Target, a DUF2116 family Zn-ribbon domain-containing protein from Sphingobacteriaceae (possibly one domain of it): MELAVNEDTDRNCAYSGCSRLFEGRKDKLYCSDQCRNAAGREKKKISKWKEPEHFGQVNRIIMRNYQILKRLFNETGTPVKNWQLSDEGFEFKFMTGIYRLDEGIDIYMCYEYGWHQLLENKVRIYFIPPLFLTGIAKIAKDFNQYSSKE

Starting binder, a 92-residue minibinder: MTAKEELMKKLIRVVLDNPDSSEEEIQEKMIKIYVRMQAQSDEFNVSGPMLKWIQLMAGAYAEANKHKEEEEISDEEIAKLVEKVEKIDANN

Folding the sequences together gives this model.
Amino acid sequence: MELAVNEDTDRNCAYSGCSRLFEGRKDKLYCSDQCRNAAGREKKKISKWKEPEHFGQVNRIIMRNYQILKRLFNETGTPVKNWQLSDEGFEFKFMTGIYRLDEGIDIYMCYEYGWHQLLENKVRIYFIPPLFLTGIAKIAKDFNQYSSKE
Amino acid sequence: MTAKEELMKKLIRVVLDNPDSSEEEIQEKMIKIYVRMQAQSDEFNVSGPMLKWIQLMAGAYAEANKHKEEEEISDEEIAKLVEKVEKIDANN
């Protein structure tokens, strides 16, 4: 006499490789510990990052751009002519981000060095330290607390 | 007034004018001023390490003088602060 009336308590196992109907408390997601463990392994696999096809090539281009900007900024001075960038193989479309200054000045960044196109085929190169790399926010806070007097 | 002195003065003003801002907001404002000065001068020569010392000195000075009215930071006083920072930088 094994009549199972499962229609109002049954639900599908949350593991896509199983999906069996099972009976249990409403907060139970898997029909078994095996399915729970298999789902856990699958989630780990899915969350693993896959590098884009050209990941290495793009990073090498950005790194070359970075070294060109750093050298010109520190050794030649700024602004420079577009040719000074182009002759070294600088790739204007490759960057890590944008620093937006007021008045519509967008500075395209390769890490802490950036560039902005000017008129007359000139480019201004910037050094812009990120807050997290310098630790300045933490140091300034500690210094202010010490000098504030209690 | 040198670039370091101008930067020092501007950074002190940022702290004094923004008593309710977080430390992070103050630092962002300070960096923005530094970037603007780079945009305005082809011969701007304040290095990253020097910027760090100027930020620390400006914060300490403003905190010690927050009870004073605004304005009236004399050029002589600014020059003394920059001299102190230059000595610190030279020893590191």
């Amino acid at each position: 006499m094994e009549l199972a009336v499962n229609e109002d308590t049954d639900r599908n196992c949350a593991y896509s490789g199983c999906s069996r109907l099972f009976e249990g408390r409403k907060d139970k997601l898997y029909c078994s510990d095996q399915c729970r463990n298999a789902a856990g392994r699958e989630k780990k696999k899915i969350s693993k990052w896959k590098e884009p096809e050209h990941f290495g090539q793009v990073n090498r281009i950005i790194m070359r751009n970075y070294q060109i900007l750093k050298r010109l900024f520190n050794e030649t001075g700024t602004p420079v002519k577009n040719w000074q960038l182009s002759d070294e193989g600088f790739e204007f479309k490759f960057m890590t981000g944008i620093y937006r200054l007021d008045e519509g000045i967008d500075i395209y960044m390769c890490y802490e060095y950036g560039w902005h196109q000017l008129l007359e085929n000139k480019v201004r190169i910037y050094f812009i330290p990120p807050l997290f790399l310098t630790g300045i926010a933490k140091i300034a806070k500690d210094f202010n607390q010490y000098s504030s007097k209690e | 007034m040198t670039a370091k002195e101008e930067l020092m003065k501007k950074l002190i003003r940022v702290v004094l004018d923004n008593p309710d801002s977080s430390e992070e907001e103050i630092q962002e404002k300070m960096i923005k001023i530094y970037v603007r000065m780079q945009a305005q001068s082809d011969e701007f020569n304040v290095s990253g390490p020097m910027l760090k010392w100027i930020q620390l000195m400006a914060g300490a000075y403003a905190e010690a003088n927050k009870h004073k009215e605004e304005e009236e930071i004399s050029d002589e006083e600014i020059a003394k602060l920059v001299e102190k920072v230059e000595k610190i930088d030279a020893n590191n």

All structures and binding effects below were computed, not measured.

## Mutant 1

L16->K, I31->V and E63->D, set against the starting design, were predicted to bind about the same. Binder positions 16 and 63 made no steady contact before or after. On helix 2, I31 had grazed target Y99, I128, P129 and L131, and the smaller valine settled against P129. Binder K32 lost its salt bridge to target D102. The starting design remained the parent.

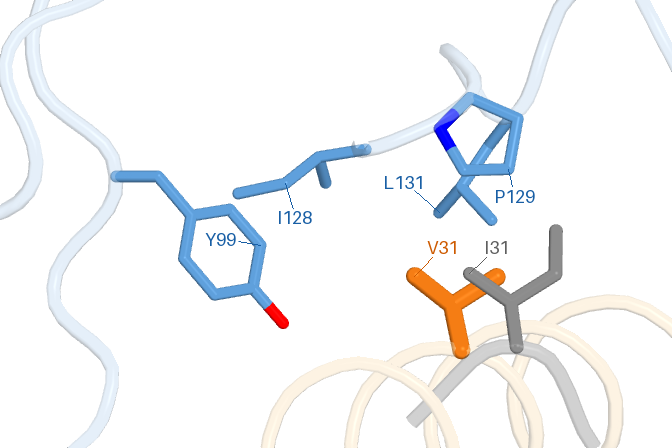
I31->V near target Y99, I128, P129 and L131, with the old side chain gray, the new one orange and the target's residues blue. Dashes in these pictures mark polar contacts in a single prediction; only those that persist from model to model count as bonds in the text.

## Mutant 2

I31->V with E69->D left the binder's predicted hold about as it was. V31 lay against target P129 and L131, while binder loop position 69 stayed out of contact. The pose shifted: binder M50 reached target F127 and P129, but binder L56 left target I139 and F143, and the K32 salt bridge broke again. Gains and losses may have cancelled, and the parent was kept.

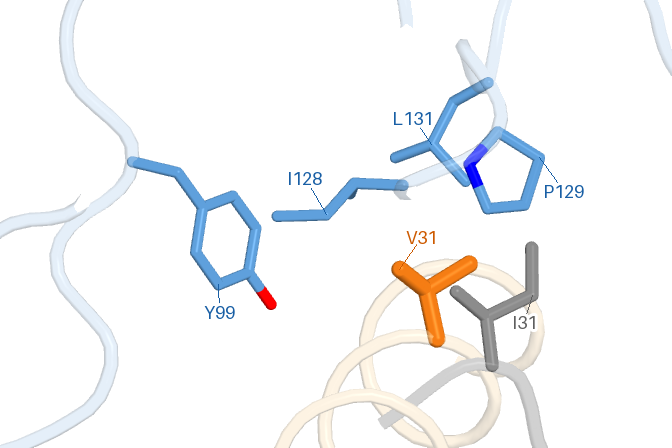
I31->V beside target Y99, I128, P129 and L131.

## Mutant 3

The A39->E, L56->W mutant was expected to lose affinity. Binder A39 had nestled against target Y126, with its backbone hydrogen-bonded to R124; glutamate only brushed these residues. On helix 3, tryptophan at 56 kept leucine's contact with target I139 but lost F143. The pose moved, and binder V35 left target Y99 and I128. Either larger side chain could have disturbed the fit, and neither was retained.

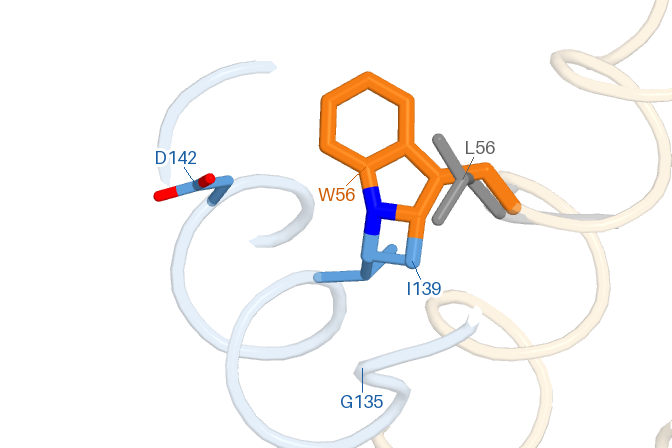
L56->W near target G135, I139 and D142, with the old binder laid onto the new pose.

## Mutant 4

For Q38->D and A39->D, the model expected binding to fall, and it could not place the binder reliably. In the parent, both helix 2 residues lay against target Y126, and Q38 hydrogen-bonded to the backbone of target F127. Aspartate is probably too short to replace that bond, and adjacent negative charges would be costly to bury against an aromatic ring. The parent stayed.

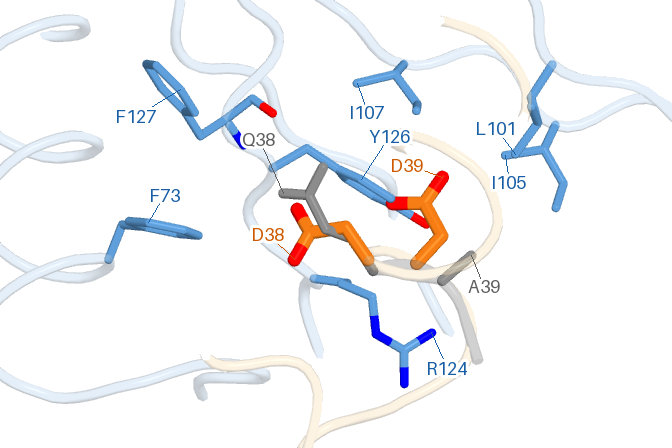
Q38->D and A39->D laid onto the parent's pose, near target R124, Y126 and F127.

## Mutant 5

My read on E23->T, K32->Y and L56->V was probably no real difference in predicted affinity. Binder T23 met target G135 and I136, where glutamate had made no steady contact. Y32 traded the salt bridge to target D102 for a hydrogen bond and leaned on L101. V56 preserved the hydrophobic contacts with target I139 and F143. The set looked tolerated but was not adopted.

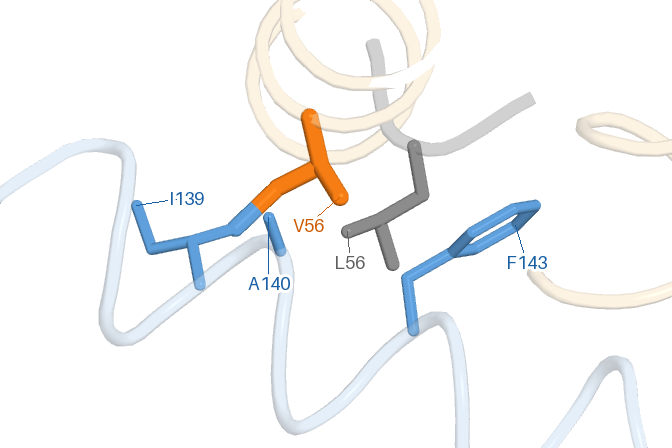
L56->V beside target I139, A140 and F143.

## Mutant 6

Q40->K, Q55->Y and E69->D, modelled against the target, gave a large gain in affinity. Only position 55, on binder helix 3, acquired a contact: tyrosine rested on target P129, a pairing of rings that often packs well. In the shifted pose, binder Q27 and Y34 hydrogen-bonded to the backbones of target L133 and F127, respectively, and binder I31 met target Y99, though L56 loosened from target I139. Y55 was a plausible contributor, but it was not tested alone. This mutant became the parent.

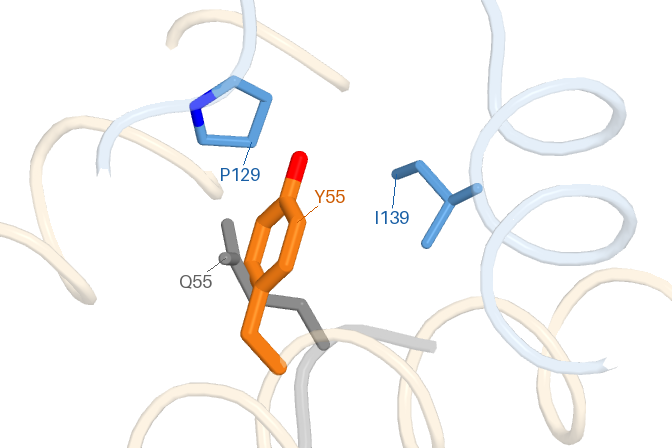
Q55->Y near target P129 and I139, with the old binder laid onto the new pose.

## Mutant 7

D42->N, E63->K and N91->T were predicted to bind far more weakly than the new parent. Neutral asparagine could not keep the salt bridge from binder D42 on helix 2 to target R124. Binder E63 lay against target I136, A137 and A140 in this parent, and lysine kept only I136. Binder position 91 made no steady contact either way. Removing either acid could have mattered, and the set was discarded.

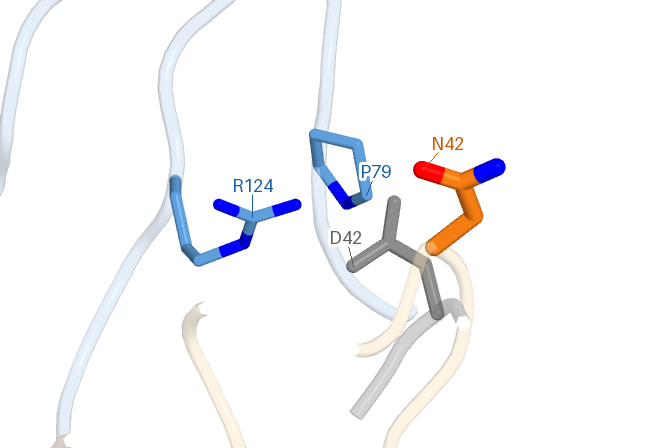
D42->N beside target P79 and R124.

## Mutant 8

K32->Y with L56->F left the modelled hold much looser. Binder Y32 again replaced a salt bridge with a hydrogen bond to target D102, while F56 met target T134 instead of skimming I139. The pose shifted, costing binder Q27 and Y34 their bonds to the target backbone and binder R36 its salt bridge to D102. Y32 had been tolerated in mutant 5, so I suspected the bulky ring at 56, although the parents differed. Neither substitution was kept.

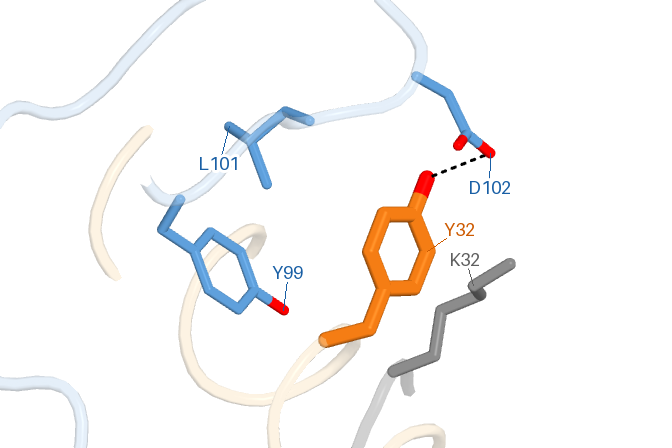
K32->Y beside target Y99, L101 and D102.

## Mutant 9

The L16->K, F44->L, E63->D mutant was expected to gain affinity. Binder positions 16 and 44 stayed clear of the target, and the shorter acid at 63 kept target I136, A137 and A140. On helix 2, binder E24, I26 and Q27 gained contacts with target L133, I136 and G135, respectively, while Q27 lost its hydrogen bond to L133. The substituted residues' own contacts did not explain the gain, and K16 and D63 had both appeared in mutant 1 without benefit. All three substitutions went into the next parent.

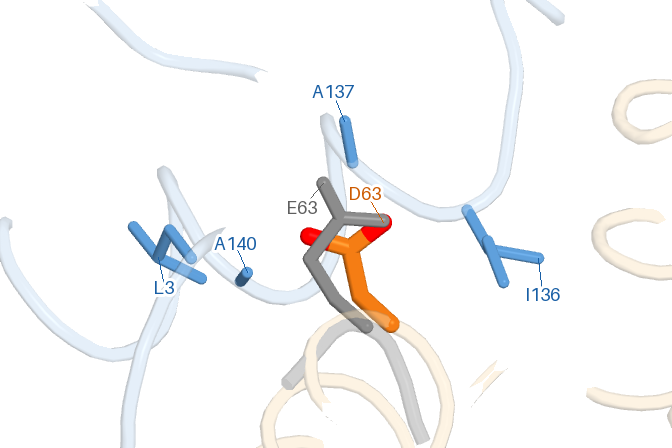
E63->D near target I136, A137 and A140.

## Mutant 10

For M30->F and G48->Y, the model expected binding to fall sharply. Flexible M30 on binder helix 2 had rested on target I139, whereas phenylalanine met F132. On helix 3, G48 had grazed target F73, and tyrosine spread across F127, P129, P130 and F132. The pose shifted, separating binder E24 and I26 from target L133, T134 and I136. The new aromatic contacts apparently did not repay those losses, and the parent was retained.

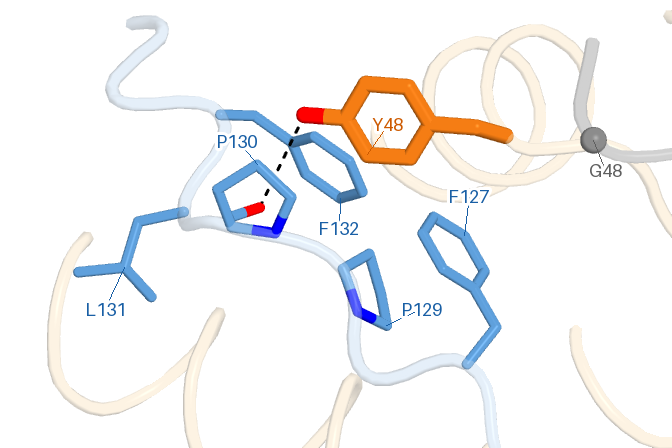
G48->Y near target F127, P129, P130 and F132, with the old binder laid onto the new pose.

## Mutant 11

I read E28->F, K32->L and R36->F as a probable large loss in affinity, with no dependable modelled complex. In the parent, binder E28 touched target L133, K32 skimmed target Y99 and L101, and R36 lay along L101 and paired with D102. Turning this charged stripe of helix 2 hydrophobic removed a partner for D102 and may have mismatched a partly exposed edge. The mutant was dropped.

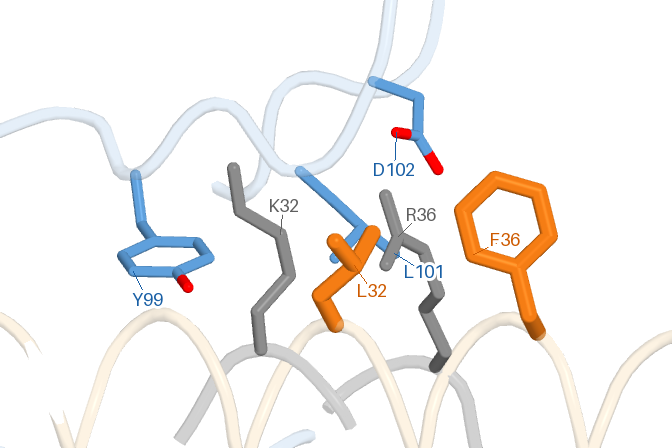
R36->F and K32->L laid onto the parent's pose, near target Y99, L101 and D102.

## Mutant 12

I31->H, V35->K and A60->F gave a large computed loss in affinity and no trustworthy placement. Binder I31 had touched target Y99, and V35 had sat among target Y99, L101, Y126 and I128, an unfavorable place to bury a charge. On helix 3, A60 had fitted against target A140 and F143, probably with little room for a ring. Any of the three could have been responsible, and the parent stayed.

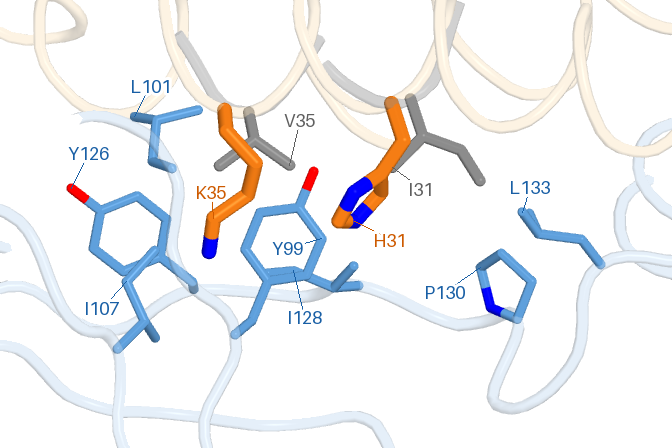
I31->H and V35->K laid onto the parent's pose, near target Y99, L101, Y126 and I128.

## Mutant 13

E24->D, K52->M and L56->N were predicted to bind much more weakly than the parent. The shorter acid at binder 24 no longer reached target L133 and T134, and M52 kept target F127 but lost F73. Binder L56 had lain against target D142, F143 and Y146; asparagine, a poor match for aromatic surfaces, met only I139. Binder Q27 also lost its hydrogen bonds to the backbone of target T134 and G135. Nothing was carried forward.

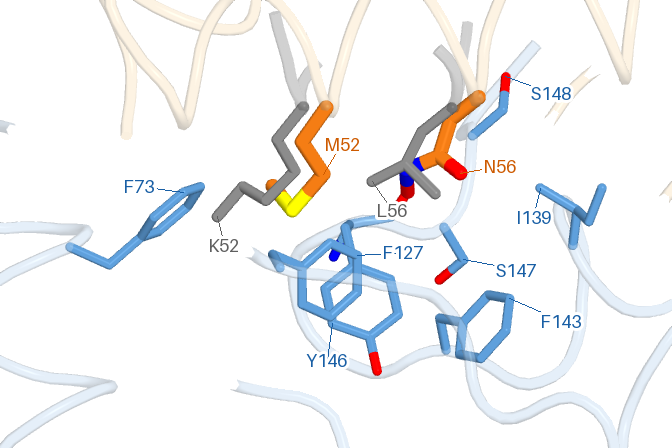
L56->N and K52->M near target F73, F127, I139, F143 and Y146.

## Mutant 14

V35->Y, P49->W and N92->F left the predicted hold far looser. Binder Y35 kept target Y126 and hydrogen-bonded to the F127 backbone, but gave up Y99, L101 and I128, which suggested it was too large for valine's pocket. Binder W49 lost proline's contact with target F73, and the terminal position 92 stayed out of contact. The parent was unchanged.

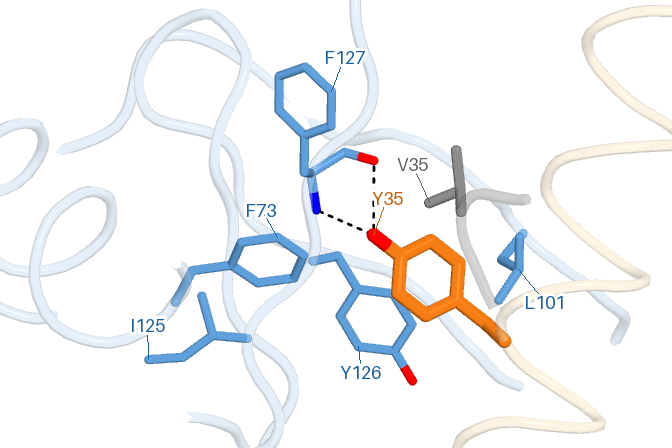
V35->Y near target L101, Y126 and F127, with the old binder laid onto the new pose.

## Mutant 15

The R36->N, N91->W mutant was expected to keep roughly the parent's affinity. Binder N36 still touched target L101 but lost the salt bridge to D102, while W91 on helix 4 found target K149. Either that salt bridge was dispensable or the new contact offset it. The pair was not adopted.

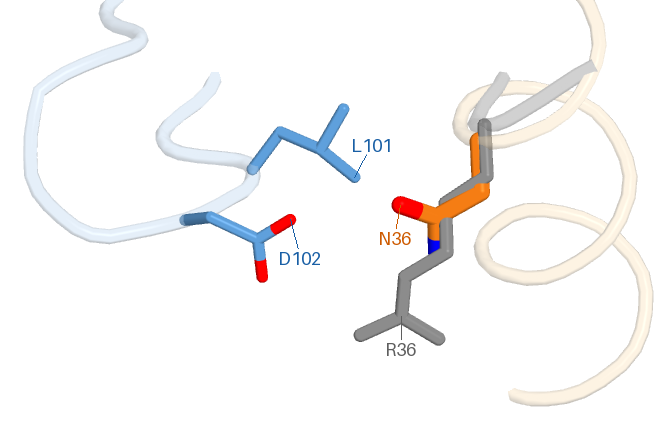
R36->N beside target L101 and D102.

## Mutant 16

For E28->D, K52->W and D63->N, the model expected binding to fall. Binder D28 no longer reached target L133, W52 exchanged target F73 for P129 while keeping F127, and neutral N63 lost target A137. Binder E24 and Q27 also came away from L133. A new salt bridge from binder R36 to target E103 evidently did not compensate, and the parent was kept.

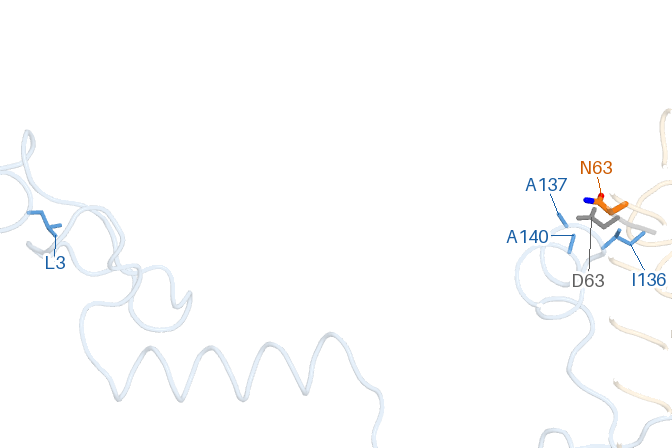
D63->N near target I136, A137 and A140.

## Mutant 17

My read on D42->E, A62->S and D63->Y was a probable large drop in affinity. Binder E42 kept its charge yet lost the salt bridge to target R124, hinting that reach mattered too. S62 merely brushed target A140 and N144, and Y63 gave up target I136, A137 and A140. The pose also shifted, so no single cause could be assigned. The mutant was discarded.

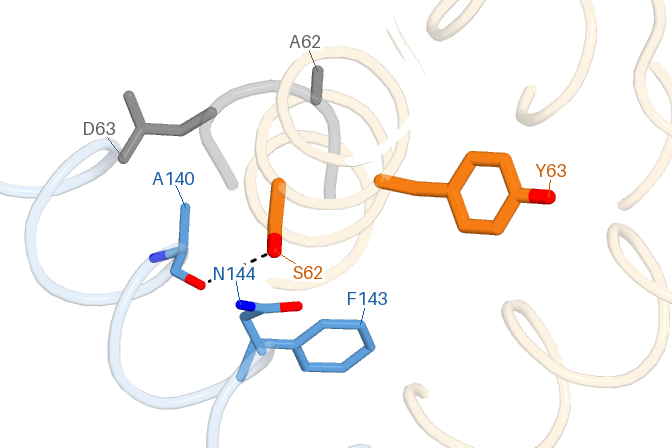
D63->Y and A62->S near target A140, F143 and N144, with the old binder laid onto the new pose.

## Mutant 18

I31->V with I33->A, modelled against the target, gave a gain in affinity. Binder V31 kept target Y99 and added L131, and binder Q27 gained a hydrogen bond to the backbone of target F132. Binder position 33 made no steady contact before or after. The smaller side chains may have let helix 2 seat more closely, but V31 had brought no gain in mutants 1 and 2, so A33 or the changed parent may have mattered. Both substitutions were kept.

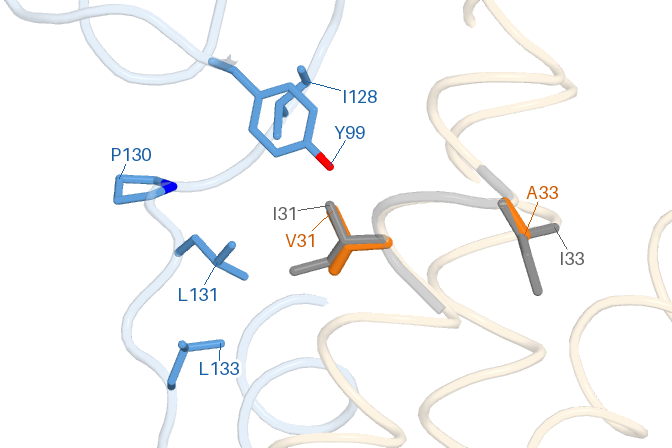
I31->V and I33->A, shown with target Y99, I128, P130, L131 and L133.

## Final design

Mutant 18 was the best overall, predicted to bind far better than the start, with a confidently modelled interface. It carried L16->K, I31->V, I33->A, Q40->K, F44->L, Q55->Y, E63->D and E69->D.

Final sequence: MTAKEELMKKLIRVVKDNPDSSEEEIQEKMVKAYVRMQAKSDELNVSGPMLKWIYLMAGAYADANKHKDEEEISDEEIAKLVEKVEKIDANN

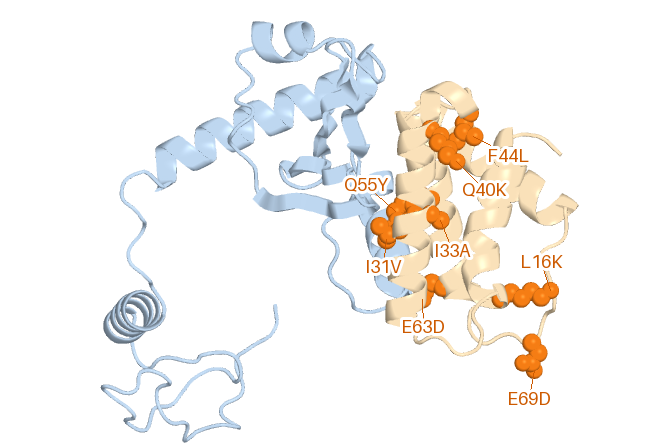
The whole final complex, with the target pale blue, the binder pale orange and side chains that differ from the start as orange spheres.

## What the predictions favored

Substitutions were always tested in groups, so these preferences were inferred. On binder helix 2, the predictions favored compact hydrophobic residues: V35 among target Y99, L101, Y126 and I128, V31 against Y99 and L131, and A39 against Y126. Around them, binder Y34 and Q38 hydrogen-bonded to the target F127 backbone, Q27 bonded to the backbone of the F132 to G135 loop, and D42 paired with target R124. The salt bridges to target D102 appeared more negotiable.

On binder helix 3, the predictions favored W53, L56, M57 and A60 around target F143, an aliphatic residue at 56 in particular, and an acid at 63 beside target I136, A137 and A140. Y55 arrived with the large gain and ended against target I139.

The changes to avoid were those that accompanied predicted losses: charge at binder 35 or 39, aspartate at 38, aromatic rings at 30, 35, 48, 56 or 60, asparagine at 56, shorter acids at 24 or 28, replacing D42, and removing the acid at 63.